Designing a minibinder against a Sulfuricurvum DUF302 protein

How does a small protein hold on to a surface that water already suits so well? That was the problem posed by this site on a DUF302 domain-containing protein from unclassified Sulfuricurvum. It was mostly helical, with a few hydrophobic side chains among many charged and amide groups, and burying such groups means making up for the water they lose. Every effect on binding described here, like every structure, was computed rather than measured.

The target sequence: MQTKIIFFLYLFLTGELYAENIRTETPEYISYKVSDRSFEEVQLRISNELQVNAFNIVYEINIAKALEAVSKSLDKQPLLKNAISIGFCKPSVSYQLVAKSIDTLLYCPLKLVIFQPQDSSDITVSFLKTPRLSDQVDPKNVDEMIENIISSGLDQ

The starting binder, 91 residues long: SKERFARLMGYETATPEEVAAKLERLRRRAEEQGLLSPDNINHRRLAIGLEQALKRARRGKKLILAMFEVLYEYMRRAGMEEDAIERVARQ

The two are predicted to dock like this:
């Protein structure tokens, strides 16, 4: 009985750590699909992660509400149950990038989108890969920073 | 103030274990005051913020100043009084 209780606790702990999201990468973007959390929870986790890492959130746009107004105007079905765009900056990182190349001003603000299609319970967190604007700045470092926020916020 | 809270939490000097203990006491205090209700957006924000901070501290990672300042704001918006927050942080 004691041995089975210890084994059961081990399996229970490992099971709780294995909630995995589905990562997709194309040449243009990176996405995380989340199946076990609500849109509101994903939004709060990502927003919190940005803030606790000293990013300024410079805008949040409710895309689903904006497109719903259009769908009603056209007498068509809504496309999205939920969607937001989040613009964010970390001034210390922006300074370092701009000091290497002024053209990296075009990276500010960084952006990600969280969305849920109307007919899905899955939540997607996604961002466009950063274009190369200078030989002095590796855009993969910017992409990695954004991806680290997402992976840490999703606790996966 | 959020700056004083961060100092009381020991953002420069405390071990992650000490920080986790203080965060757990703050979570318990918020729970006792009914400030972690799933039906209130400010309560949910606080609950998630505390969970994320606790996870980081329990993994042995130090919390930075910004994280403590954000947690302070979440606690105030959820309805915790400054005195109560600071008393728990001082312990």
């Amino acid at each position: 009985m004691q041995t089975k209780i210890i084994f059961f606790l081990y399996l229970f702990l490992t099971g709780e750590l294995y909630a995995e999201n589905i990562r997709t990468e194309t040449p243009e973007y990176i996405s995380y699909k989340v199946s076990d959390r609500s849109f509101e929870e994903v939004q709060l986790r990502i927003s919190n992660e940005l803030q606790v890492n000293a990013f300024n959130i410079v805008y949040e746009i409710n895309i689903a509400k904006a497109l719903e107004a259009v769908s009603k105007s056209l007498d068509k079905q809504p496309l999205l149950k939920n969607a937001i765009s989040i613009g964010f900056c970390k001034p210390s990182v922006s300074y370092q990038l701009v000091a290497k190349s002024i053209d990296t001003l075009l990276y500010c603000p960084l952006k990600l989108v969280i969305f849920q299609p109307q007919d899905s319970s899955d939540i997607t967190v996604s961002f466009l890969k950063t274009p190369r604007l200078s030989d002095q700045v590796d855009p993969k470092n910017v992409d990695e920073m954004i991806e680290n926020i997402i992976s840490s916020g999703l606790d996966q | 103030s959020k700056e004083r809270f961060a100092r009381l939490m020991g953002y420069e000097t405390a071990t992650p274990e000490e920080v986790a203990a203080k965060l757990e006491r703050l979570r318990r205090r918020a729970e006792e005051q009914g400030l972690l209700s799933p039906d209130n957006i400010n309560h949910r924000r606080l609950a998630i913020g505390l969970e994320q901070a606790l996870k980081r501290a329990r993994r042995g990672k130090k919390l930075i100043l910004a994280m403590f300042e954000v947690l302070y704001e979440y606690m105030r918006r959820a309805g915790m009084e400054e005195d109560a927050i600071e008393r728990v942080a001082r312990q």

The starting binder could not be placed on the target with confidence. It was the first template, meaning the best design so far, on which each variant was built and against which it was judged.

The replacement R44N, in the binder's third helix, was inferior by the score. Neither version had a reliable pose, so no contacts could explain the difference, and arginine stayed.

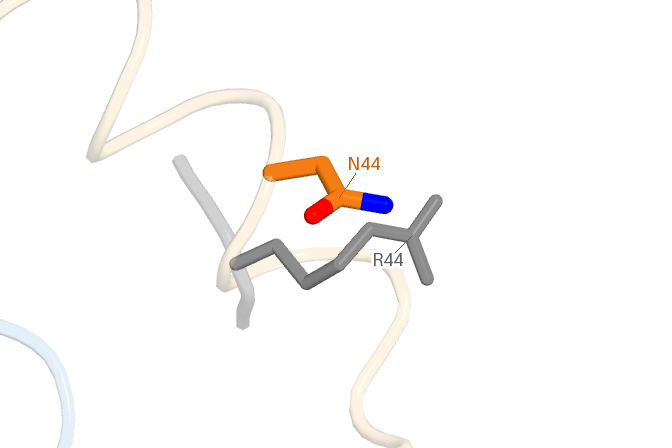
R44N, with no target residue near enough to draw; close-ups show the old side chain in gray, the new in orange and target residues in blue. Dashes in these pictures mark polar contacts in a single prediction; only those that persist from model to model count as bonds in the text.

R56K, in the same helix, was predicted to boost binding. The binder now took a definite position, with K56 forming a salt bridge to target E49. Both side chains are positive, so lysine's shape presumably mattered more than its charge. This variant became the template.

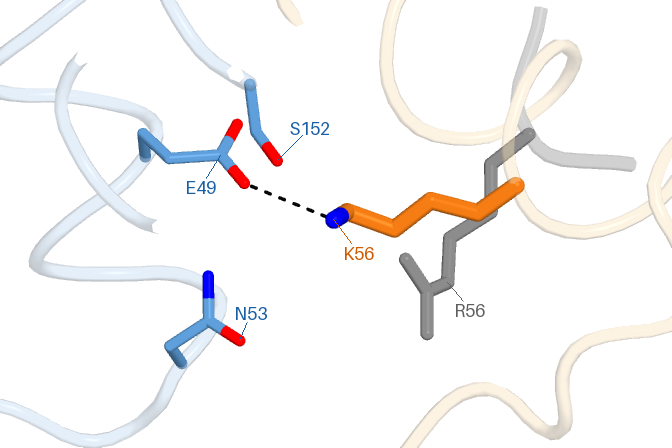
R56K with target E49, N53 and S152.

On this template, R44N was expected to give a much weaker binder. R44 had formed a salt bridge with target E40, and with asparagine the pose became uncertain. A short, neutral amide probably could not stand in for that charge pair.

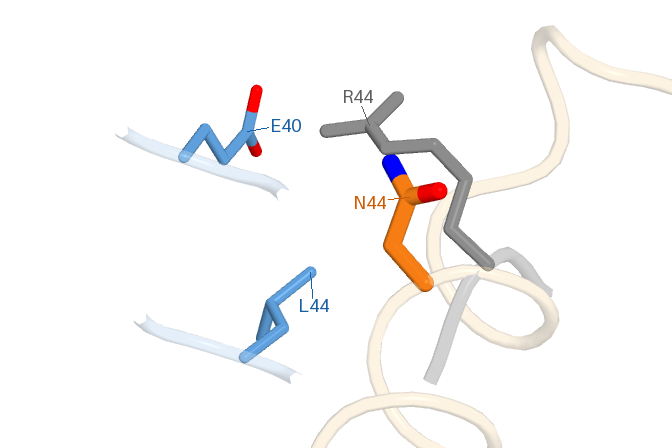
R44N with target E40 and L44.

With Q52L, also in helix 3, the modelled interface improved greatly. Glutamine had hydrogen-bonded to target N48 and E49, whereas leucine packed against both. Elsewhere, binder R44 gained packing against target E40, while binder Y74 lost its packing against target N48. Why might leucine suit polar neighbours? Their side chains also contain carbon, which leucine may have covered without the cost of stripping water from an amide of its own. It was carried forward.

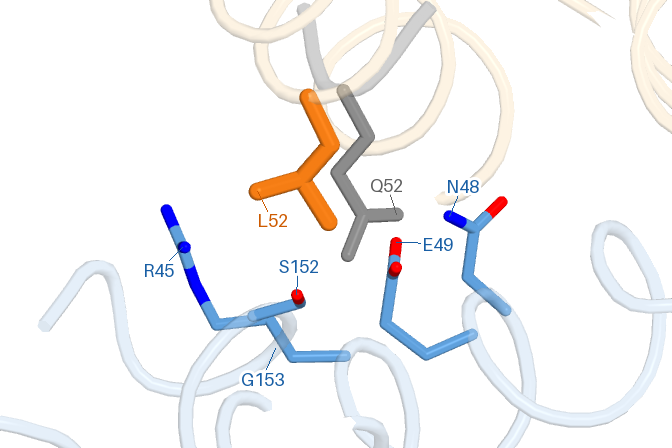
Q52L with target R45, N48, E49, S152 and G153.

I64M, in a binder loop, was far inferior by the score. Isoleucine had rested against target N53, and the methionine variant found no dependable placement. Perhaps the longer, more flexible chain fitted this spot poorly.

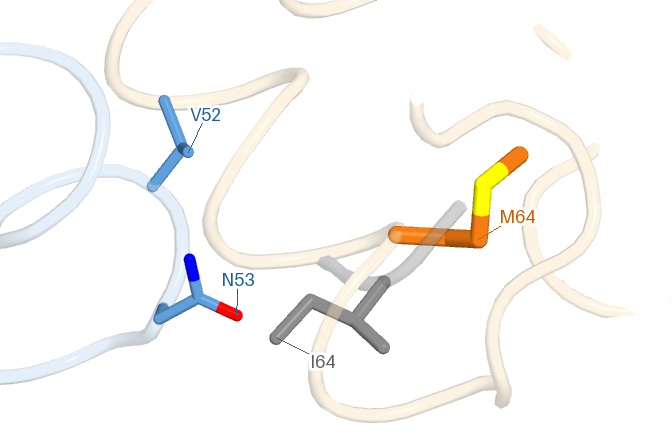
I64M with target V52 and N53.

H43R, in helix 3, was predicted to diminish binding sharply. Neither residue made a consistent contact with the target, yet the binder sat differently. The effect may have been indirect, and the contacts did not explain it.

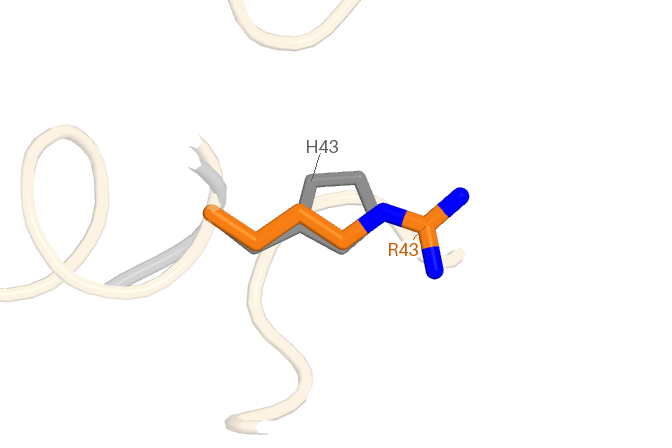
H43R, with no target residue within drawing range.

With V70Y, in helix 4, the modelled interface deteriorated badly. Valine had packed against target Q51 and V52, while tyrosine left the pose unresolved. The large ring probably needed more room than this patch offered.

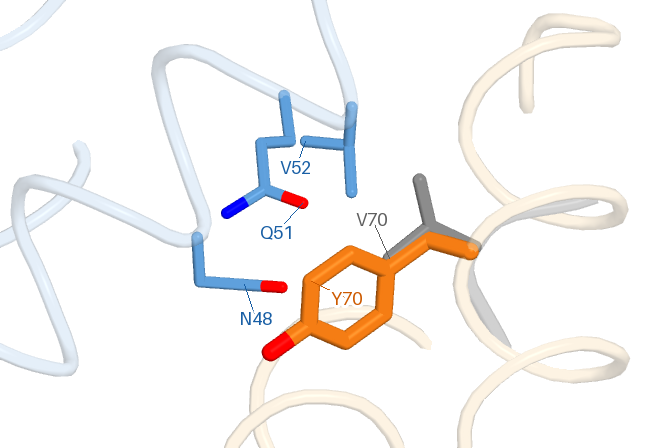
V70Y with target N48, Q51 and V52.

M67V, a turn earlier in that helix, was expected to give a stronger binder. Methionine had packed against target V52, which valine only grazed. Meanwhile binder A66 came to rest on V52, and binder I64 lost its packing against target N53. A smaller side chain may have let the helix settle more comfortably. Valine joined the template.

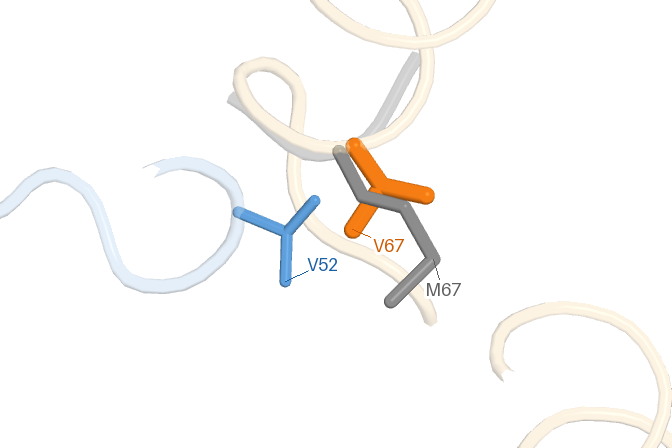
M67V with target V52.

Back in helix 3, R59N proved inferior by the score. Arginine had just brushed target D155; asparagine had no lasting partner, and the pose shifted. Opposite charges attract even without close contact, so that light touch may have understated what arginine contributed.

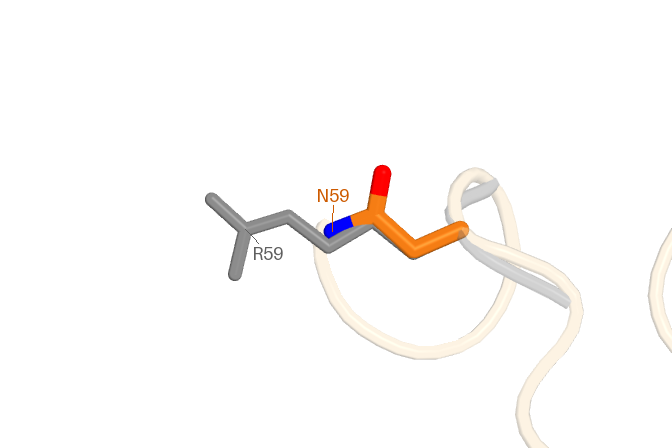
R59N, with no target residue close enough to show.

R45M, in the same binder helix, was predicted to diminish binding greatly. The arginine had made only glancing contact with target L44, yet with methionine the binder could no longer be placed reliably. So small a contact did not account for the loss.

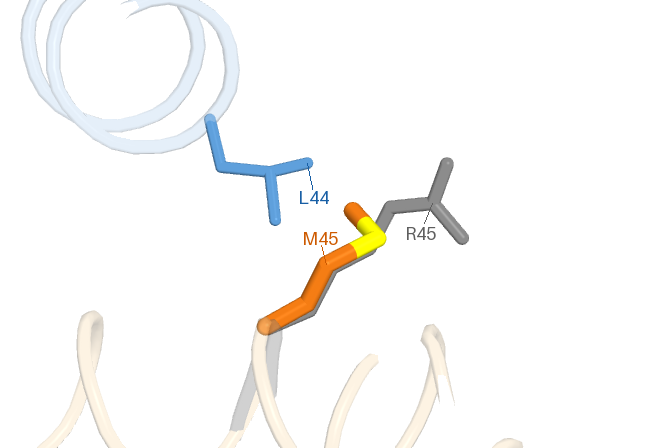
Binder R45M with target L44.

A66K, in helix 4, left predicted binding about the same. Lysine packed against target V52 and A54 as alanine had, which suggested room for a longer chain but little reward for its charge. The template kept alanine.

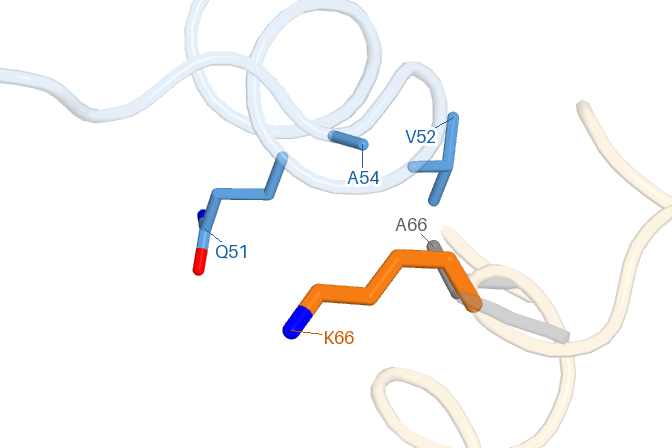
A66K with target Q51, V52 and A54.

Further along helix 4, Y74Q was superior by the score. Both residues hydrogen-bonded to target N48, so that contact alone did not explain the gain. Possibly glutamine supplied the bond without a bulky ring to accommodate. This variant became the template.

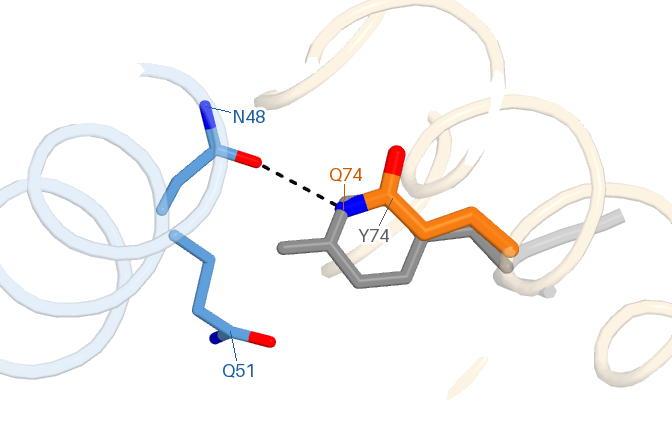
Y74Q with target N48 and Q51.

The reversion K56R was expected to yield a weaker binder. Arginine made a salt bridge to target E49 just as lysine had, leaving the cause unclear. The result did agree with the earlier comparison at this position, and lysine stayed.

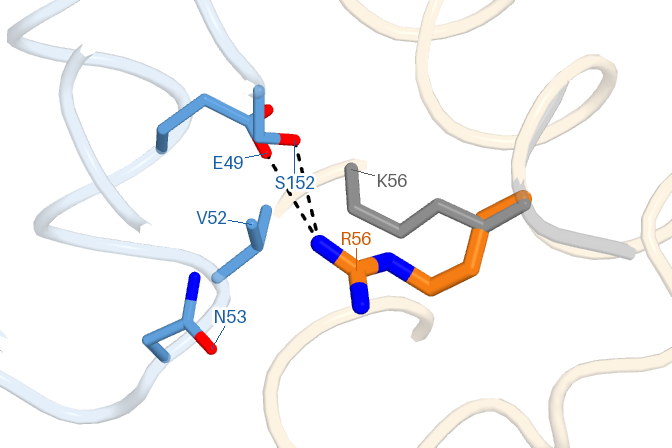
K56R with target E49, V52, N53 and S152.

With V67F, the modelled interface deteriorated. In the current template valine packed against target V52, and phenylalanine did too. Binder K56 gained a hydrogen bond to target S152, but binder A66 lost its packing against V52. Like methionine before it, the ring may have been too bulky here.

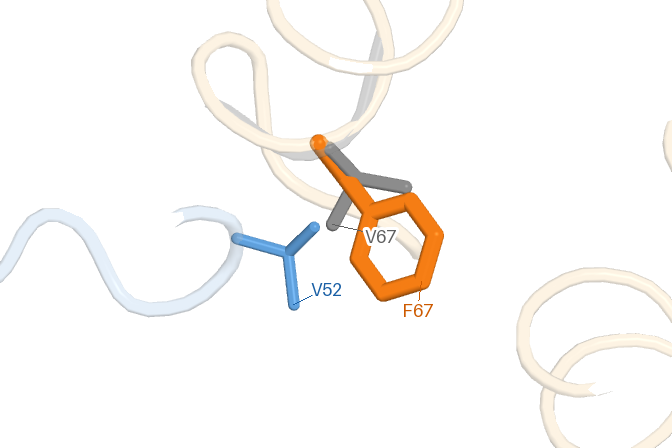
V67F with target V52.

R45P, in binder helix 3, was far inferior by the score. The marginal contact with target L44 again gave way to an uncertain pose. Proline tends to break helices, but helix-friendly methionine had also fared badly, so the loss of something arginine supplied, perhaps its charge, was a likelier shared cause.

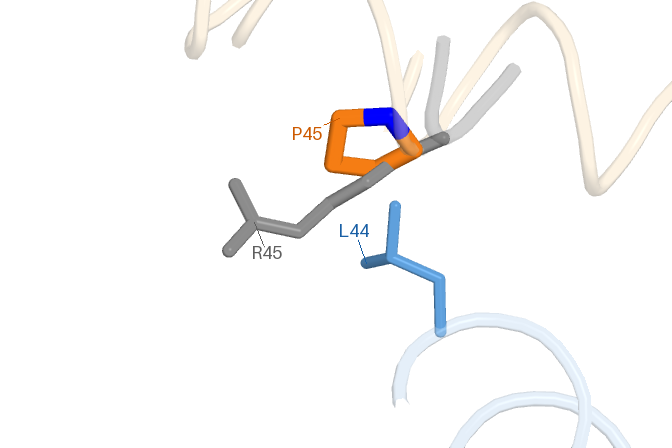
Binder R45P with target L44.

The double replacement I64S/V67A was predicted to boost binding. In the loop, isoleucine had by now only skimmed target V52 and N53, whereas serine hydrogen-bonded to the backbone of V52. In helix 4, alanine preserved valine's packing against V52, although binder A66 lost its own. The new bond and the reduced bulk were both plausible contributors, but neither replacement was tested alone. Both were kept.

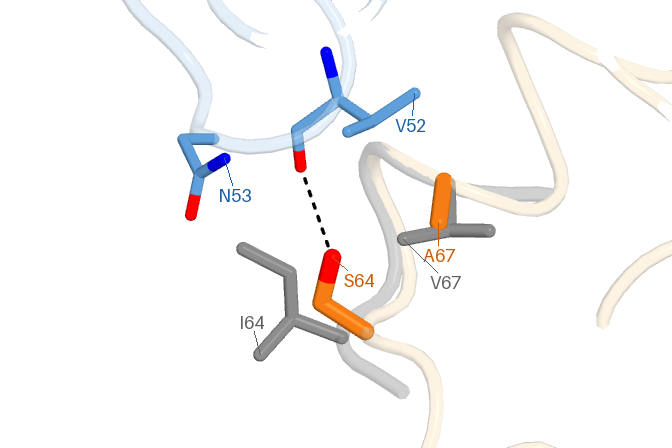
I64S/V67A with target V52 and N53.

That variant, carrying Q52L/R56K/I64S/M67A/Y74Q relative to the start, was the best of the series. Its interface was modelled with confidence, and it was expected to be a far stronger binder than the starting design.

Its sequence: SKERFARLMGYETATPEEVAAKLERLRRRAEEQGLLSPDNINHRRLAIGLELALKKARRGKKLSLAAFEVLYEQMRRAGMEEDAIERVARQ

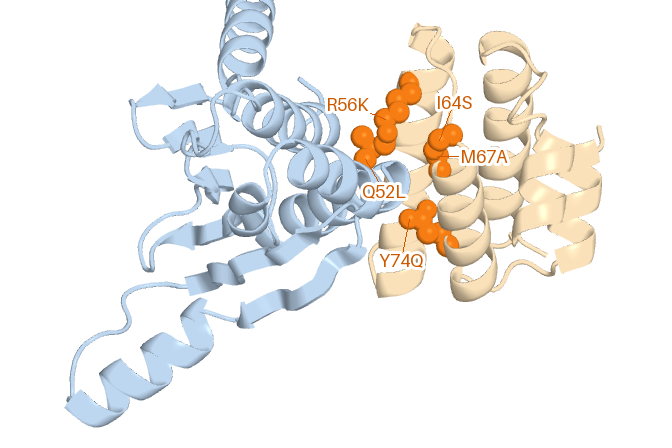
The whole final complex, with the target in pale blue, the binder in pale orange and side chains that differ from the start as orange spheres.

So what did this target want from a binder? Along helix 3, the predictions favored a hydrophobic core to the interface, bordered by complementary charges. Binder I41 and I48 covered target L44, with I48 also reaching target R45, and binder L52 lay against target R45, N48 and E49. Around them, binder R44 paired with target E40, binder K56 with target E49, and binder K55 and R59 with target D155. Binder E51 paired with target R45, although it also sat near the like charge of target D155. Among these binder positions, only 44, 52, 56 and 59 were varied, so the roles of the others rested on the structure alone.

In the loop and helix 4, the predictions favored compact side chains around target V52: a serine at binder position 64 to reach its backbone, together with alanine at 67 and valine at 70 to pack against it. Binder position 66, beside target A54, accepted alanine or lysine, and at 74 glutamine was preferred to tyrosine as a partner for target N48.

The predictions argued against aromatic bulk at binder positions 67 and 70, methionine at 64, arginine at 56, and trading the positive charge at 44 or 59 for asparagine. They also favored keeping binder H43 and R45, where every replacement tried was very costly even though those residues made little or no contact with the target.